# A nanobody against a bacterial DUF4878 domain-containing protein

A methionine projects from a helix of the target, a bacterial DUF4878 domain-containing protein, and meets a leucine and an isoleucine of the starting nanobody. The nanobody's CDR1 and CDR2 loops lie along this helix, while CDR3 reaches a strand and a second helix. Every structure and every effect on binding described here is computed, not measured.

Target sequence: MKTRGLISRQVGSYGAATVLSVLTLAVFAYSKDTGPESTVRRYHQSIIDGEISDLAKVTIGTDGAQEQLRMIVTGALRQSEGVTLGRVRQDGREAYADVVYVLPGGRGMTTLRFMVRKPNLKWKIDSEGTLRLLSRMNQFE

Starting nanobody: QVQLQESGGGLVQAGGSLRLSCAVSGISVSISIMYWYRQAPGKQRELVAIIPGDGIAYYADSAKGRFTISRDNTKNTVYLQMDNLKPEDTAVYYCNALNRSRFYWGQGTQVTVSS

Modelled complex:
Amino acid sequence: MKTRGLISRQVGSYGAATVLSVLTLAVFAYSKDTGPESTVRRYHQSIIDGEISDLAKVTIGTDGAQEQLRMIVTGALRQSEGVTLGRVRQDGREAYADVVYVLPGGRGMTTLRFMVRKPNLKWKIDSEGTLRLLSRMNQFE
Amino acid sequence: QVQLQESGGGLVQAGGSLRLSCAVSGISVSISIMYWYRQAPGKQRELVAIIPGDGIAYYADSAKGRFTISRDNTKNTVYLQMDNLKPEDTAVYYCNALNRSRFYWGQGTQVTVSS
């Protein structure tokens, strides 16, 4: 369980933000079960670690949708100084998980809502569903 | 009221260049994550480029090396410089902002690349 990612030799352009994100996500990992919350934590950790193969294990959807979601979350992580899990609502084999990305210098925060599904035995991020949630937030404004 | 307005689209021959602009009002681009998306007819909308508040850009594989996202905080405007354009770049290009947990979309600008 000890992670080399807390202080790693990969501290290039992601330096301080990467370290803070890893510490925040490690706290997630110690606090809860293996359900949709764990899936969301592993998704973010895979992006922070740069492990595309691990990322694919926790997502479903087309390659294009997976790439788009990864880019959005990468941008949010790079802009943030901290990341925390917000509300998670589960209804059967579907769940919605809010992730809060805290901006540096007290400049506010950004929340993204993830759709997580259990199509078989494992919870996975529904990349197409998540993208639809994100795009629908503005359609009537 | 937040508004995003794209401009700069048009018809261009393959190998040519265009610069798209996204004029933003109601929110500050400097503290937003700014995106360019595109959607070709009959295809799903795809992300092209991201510029977060720190100014470090990130690109989809299809855009790397040819497209450059940038911003001008004093004009509250985001740009997409598109070079070495190909017919497969033909699409409606959308500006998008993520600001304080809300996504805001522009109306799009058509880019058509002829062979």

Numbering runs sequentially along each chain, without an antibody scheme. Each round mutates the best design so far, called the parent.

## Round 1: R100V

Arg100, in the nanobody's CDR3, only grazes the target from Arg107 to Thr110. Replacing it with valine brings a predicted loss. No reliable binding arrangement emerges for the variant, and arginine's faint contacts do not explain why.

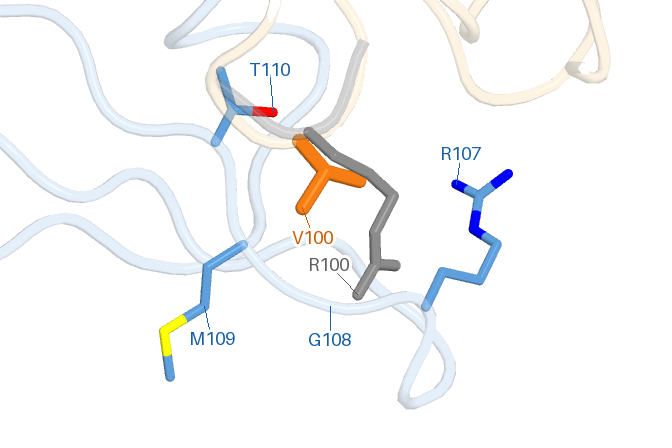
R100V, with the old side chain gray, the new one orange, and target Arg107, Gly108, Met109 and Thr110 blue. These views use one predicted model apiece and draw its polar contacts as dashes; the discussion ignores those that don't recur across predictions.

## Round 2: S28T, P52H and A57S

The nanobody's Pro52 rests on target Gly75, whereas Ser28 and Ala57 make no lasting contact. The triple mutant underperforms in silico and cannot be placed with confidence. Histidine may be too large to lie so near the helix, although the three mutations share the result.

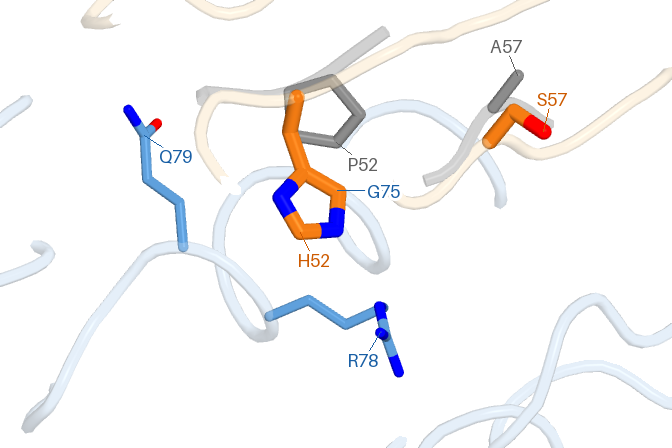
P52H and A57S, with target Gly75, Arg78 and Gln79.

## Round 3: I50V

Ile50 in CDR2 lies against target Met71. Shortening it to valine yields a large predicted gain, and the variant becomes the parent. Val50 still touches Met71, and the nanobody's Tyr58 now hydrogen-bonds to the backbone of target Met71 and Gly75. Removing a methyl group plausibly lets CDR2 settle better against the helix while preserving the hydrophobic contact.

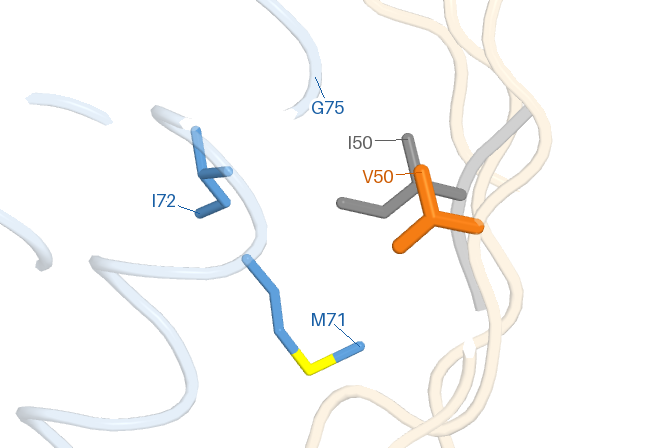
I50V, with target Met71, Ile72 and Gly75.

## Round 4: I31T, Y58D and R100V

The nanobody's Ile31 touches target Arg107 and bonds through its backbone to Gln79. Its Tyr58 lies over target Met71, Thr74 and Arg78, and its Arg100 now hydrogen-bonds to the Arg107 backbone. The combination outperforms the parent in silico by a wide margin, and all three mutations are carried forward.

Thr31 adds a backbone hydrogen bond to target Arg107. Asp58 trades the tyrosine's contacts for a salt bridge with target Arg70. Val100 meets target Leu103 and bonds through its backbone to Thr110. Both charge pairing and hydrophobic contact may contribute, but this round alone cannot divide the credit.

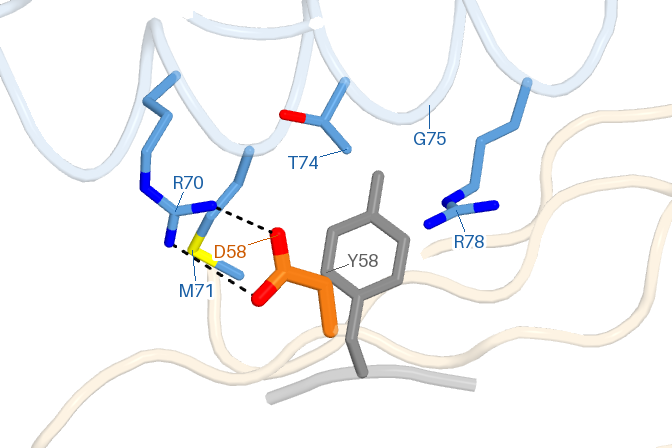
Y58D, with target Arg70, Met71, Thr74, Gly75 and Arg78.

## Round 5: G53L

The backbone of Gly53 in CDR2 hydrogen-bonds to target Gln79. Leucine here causes a large predicted loss, leaving no dependable model of the complex. Glycine fits tight spaces and adopts backbone angles that other residues resist, so leucine probably crowds or distorts the turn.

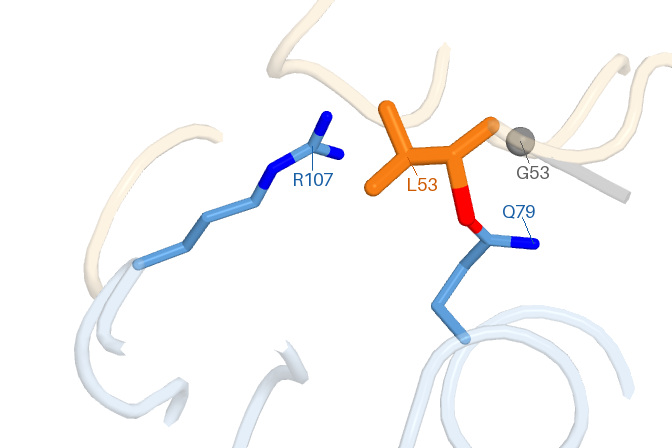
G53L, with target Gln79 and Arg107.

## Round 6: I33T

Ile33 in CDR1 covers target Gly75 and Gln79. With threonine in its place, the design underperforms badly in silico. Thr33 touches Gly75 and hydrogen-bonds to its backbone, but no longer reaches Gln79, and the nanobody's Val50 loses target Met71. A new hydrogen bond apparently cannot repay the loss of isoleucine's larger nonpolar surface.

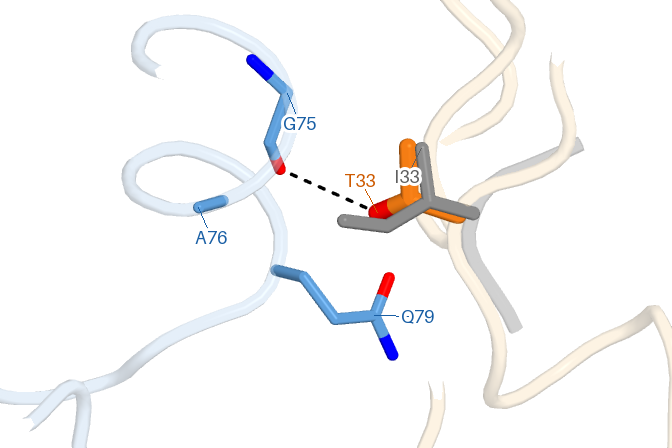
I33T, with target Gly75, Ala76 and Gln79.

## Round 7: V100R

The nanobody's Val100, which contacts target Leu103 and Thr110, reverts to arginine. The predicted loss is large. Arg100 bonds to the backbone of target Arg107 but gives up both of valine's contacts, suggesting that a compact hydrophobic residue suits this parent. Valine fares worse than arginine in round 1, so its value seems to depend on the mutations acquired since.

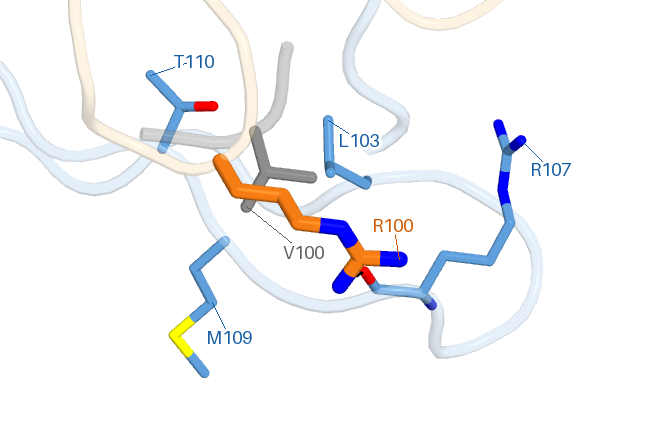
V100R, with target Leu103, Arg107, Met109 and Thr110.

## Round 8: I56Q

Ile56 in CDR2 leans on target Arg78. A glutamine variant performs about as well in silico, and the parent keeps isoleucine. Gln56 makes the same contact, which suggests that the position does not require a strictly hydrophobic side chain.

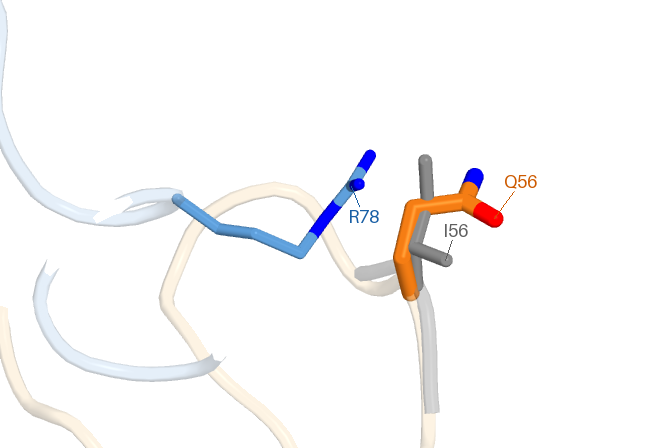
I56Q, with target Arg78.

## Round 9: D58A

The nanobody's Asp58 pairs with target Arg70, and alanine removes its carboxylate. A large predicted loss follows, with no trustworthy placement of the nanobody. Because this mutation stands alone, it points to the salt bridge as an important anchor.

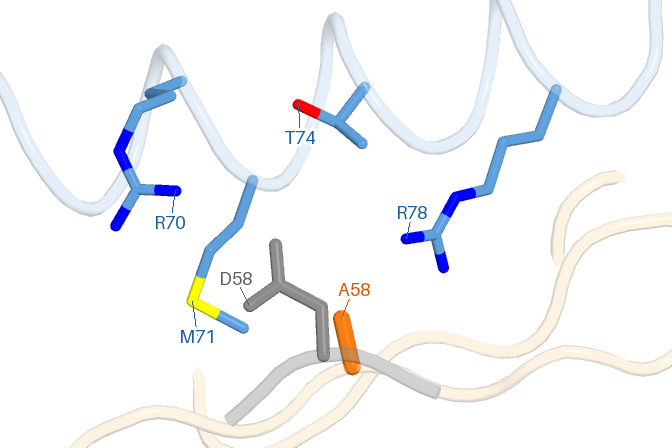
D58A, with target Arg70, Met71, Thr74 and Arg78.

## Round 10: S32H, I56Y and D58P

In the parent, Ser32 brushes target Gln79, Ile56 touches target Arg78, and Asp58 pairs with target Arg70. This variant strongly underperforms in silico, and its binding geometry is uncertain. Losing the salt bridge could suffice, though proline's backbone constraint and the two bulky rings may add to the cost.

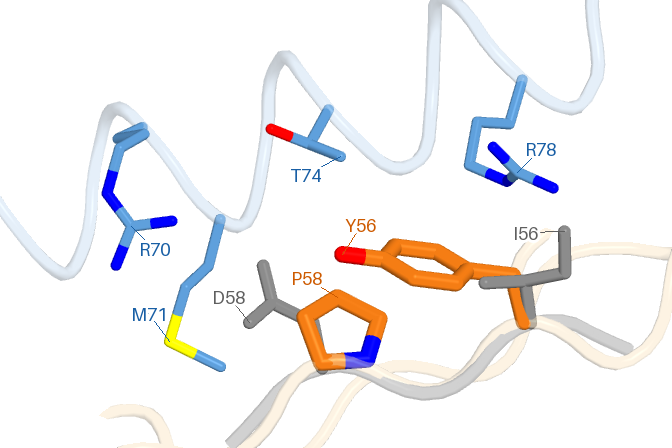
I56Y and D58P, with target Arg70, Met71, Thr74 and Arg78.

## Round 11: I33H, D58W and N96D

These mutations replace the nanobody's Ile33 over target Gly75 and Gln79, its Asp58 opposite Arg70, and its Asn96, which hydrogen-bonds to target Asn138. Together they produce a large predicted loss. No convincing complex is available to inspect, but positions 33 and 58 are already sensitive to single mutations, so N96D cannot be judged separately.

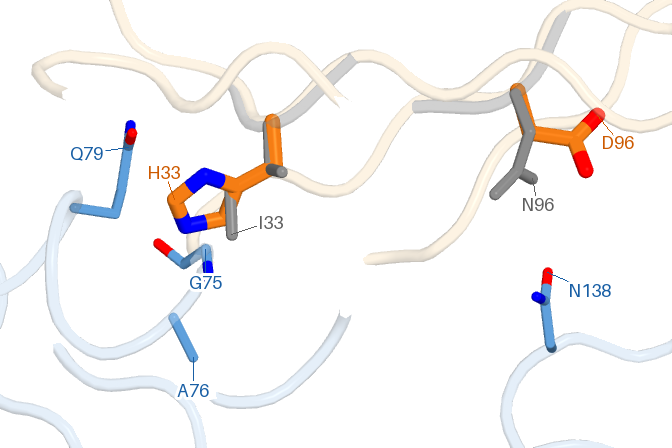
I33H and N96D, with the variant laid onto the parent's pose beside target Gly75, Ala76, Gln79 and Asn138.

## Round 12: F103Y

Phe103 in CDR3 sits against target Met137 and Asn138. Adding a hydroxyl to make tyrosine leads to a steep predicted loss. The ring now touches target Leu134 and Met137 but leaves Asn138, and the nanobody's Trp105 loses its hydrogen bond to the Asn138 backbone. Accommodating the polar tip may shift this segment away from the asparagine.

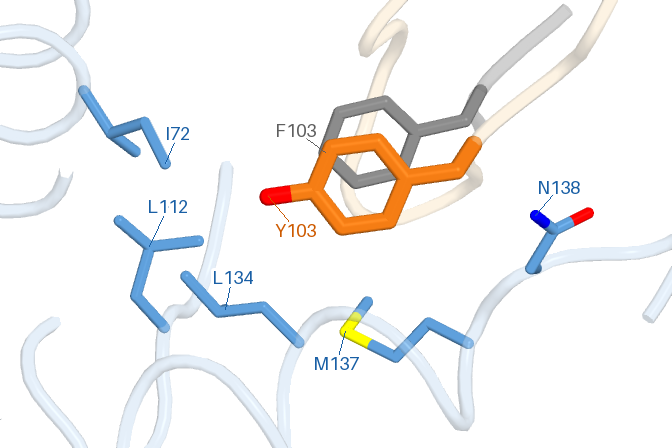
F103Y, with target Ile72, Leu112, Leu134, Met137 and Asn138.

## Round 13: P52L, I56V and V100R

The nanobody's Pro52 contacts target Gly75 and Arg78, its Ile56 shares Arg78, and its Val100 engages target Leu103 and Thr110. In silico, the triple mutant underperforms severely and finds no well-defined position. V100R is costly alone in this parent, leaving the effects of the other two mutations unresolved.

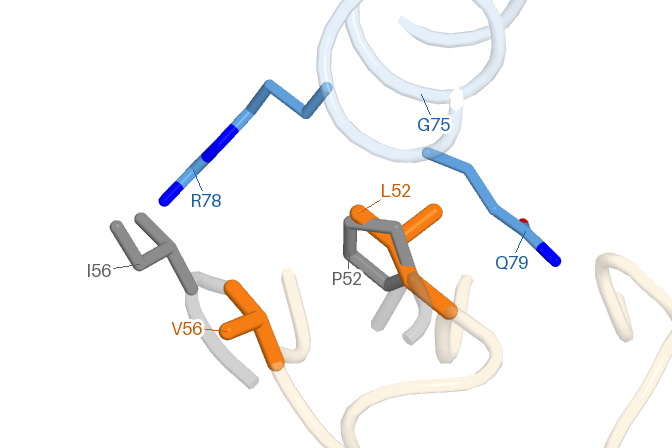
P52L and I56V, with target Gly75, Arg78 and Gln79.

## Round 14: T31I, I56L and N96E

Thr31 in CDR1 bonds through its backbone to target Gln79 and Arg107, while the nanobody's Ile56 and Asn96 meet target Arg78 and Asn138, respectively. Mutating all three gives a large predicted loss. The new contacts cannot be read reliably, but disturbed hydrogen bonding at position 31 or 96 is a possible cause.

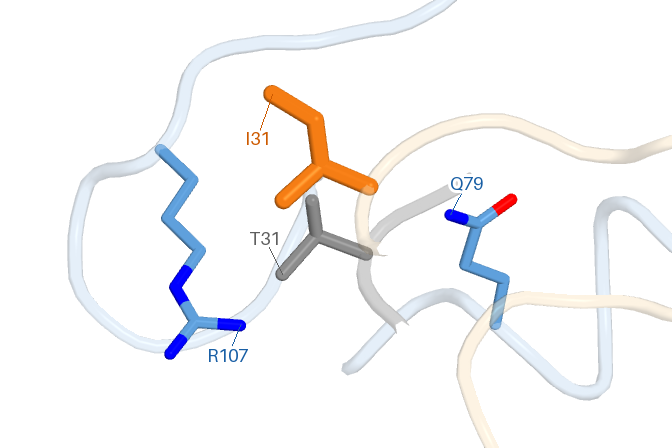
T31I, with target Gln79 and Arg107.

## Round 15: P52H, G53F and V100R

The nanobody's Pro52 and Gly53 fit against target Gly75, Arg78 and Gln79, and its Val100 against target Leu103 and Thr110. The parent far outperforms this variant in silico, and the mutant complex remains unresolved. Two rings probably overfill the CDR2 turn, although V100R could account for the loss by itself.

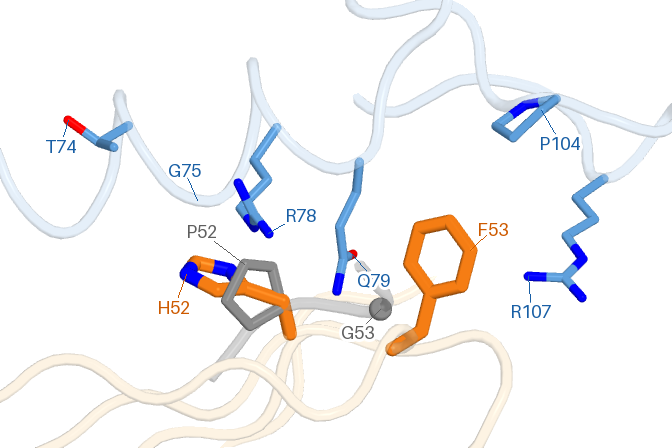
P52H and G53F, with target Thr74, Gly75, Arg78, Gln79, Pro104 and Arg107.

## Round 16: F103W

The nanobody's Phe103, against target Met137 and Asn138, becomes tryptophan. The result is a predicted gain, and the mutation is kept. Trp103 gives up Met137 but stays on Asn138, and the nanobody's Trp105 retains its bond to that residue's backbone. Comparison with tyrosine suggests that keeping Asn138 matters more than keeping Met137, though the contacts do not explain the advantage over phenylalanine.

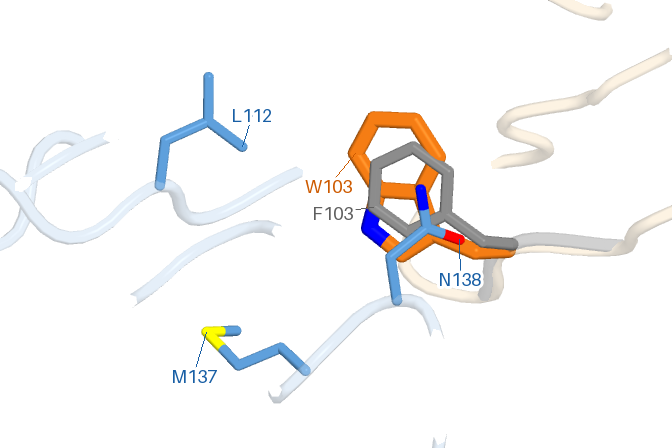
F103W, with target Leu112, Met137 and Asn138.

## What the target wants from a binder

The best design combines I31T, I50V, Y58D, R100V and F103W. It far outperforms the starting nanobody in silico, and its interface is modelled with confidence.

Final nanobody: QVQLQESGGGLVQAGGSLRLSCAVSGISVSTSIMYWYRQAPGKQRELVAVIPGDGIADYADSAKGRFTISRDNTKNTVYLQMDNLKPEDTAVYYCNALNVSRWYWGQGTQVTVSS

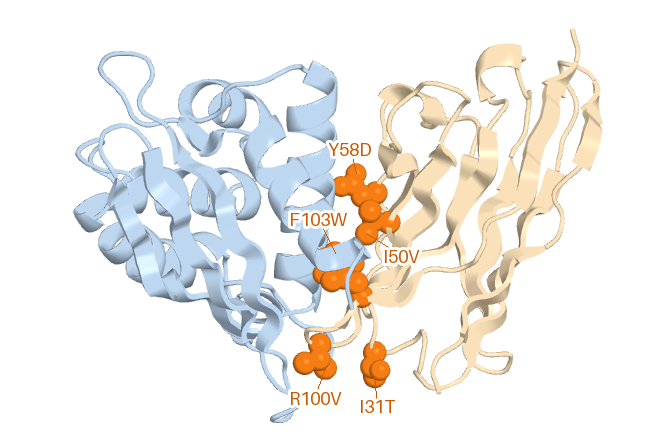
The final complex, with the target pale blue, the nanobody pale orange, and side chains that differ from the start as orange spheres.

Along the target helix bearing Met71 and Gly75, the predictions favor a close, largely nonpolar fit, with isoleucine at nanobody position 33 and valine at 50. They also favor keeping the nanobody's Pro52 and Gly53, since every variant with more bulk there fares worse, although only position 53 is tested alone. Polar contacts surround this patch: Asp58 supplies a negative charge for target Arg70, and the backbones of Thr31 and Gly53 hold target Gln79. Nanobody position 56 accepts either isoleucine or glutamine.

In CDR3, the predictions favor valine at 100 against target Leu103, once the accompanying mutations are present, and tryptophan at 103, which joins the nanobody's Asn96 and Trp105 around target Asn138. In this setting they argue against removing the acid at 58, enlarging Gly53, restoring arginine at 100, or introducing a hydroxyl through threonine at 33 or tyrosine at 103.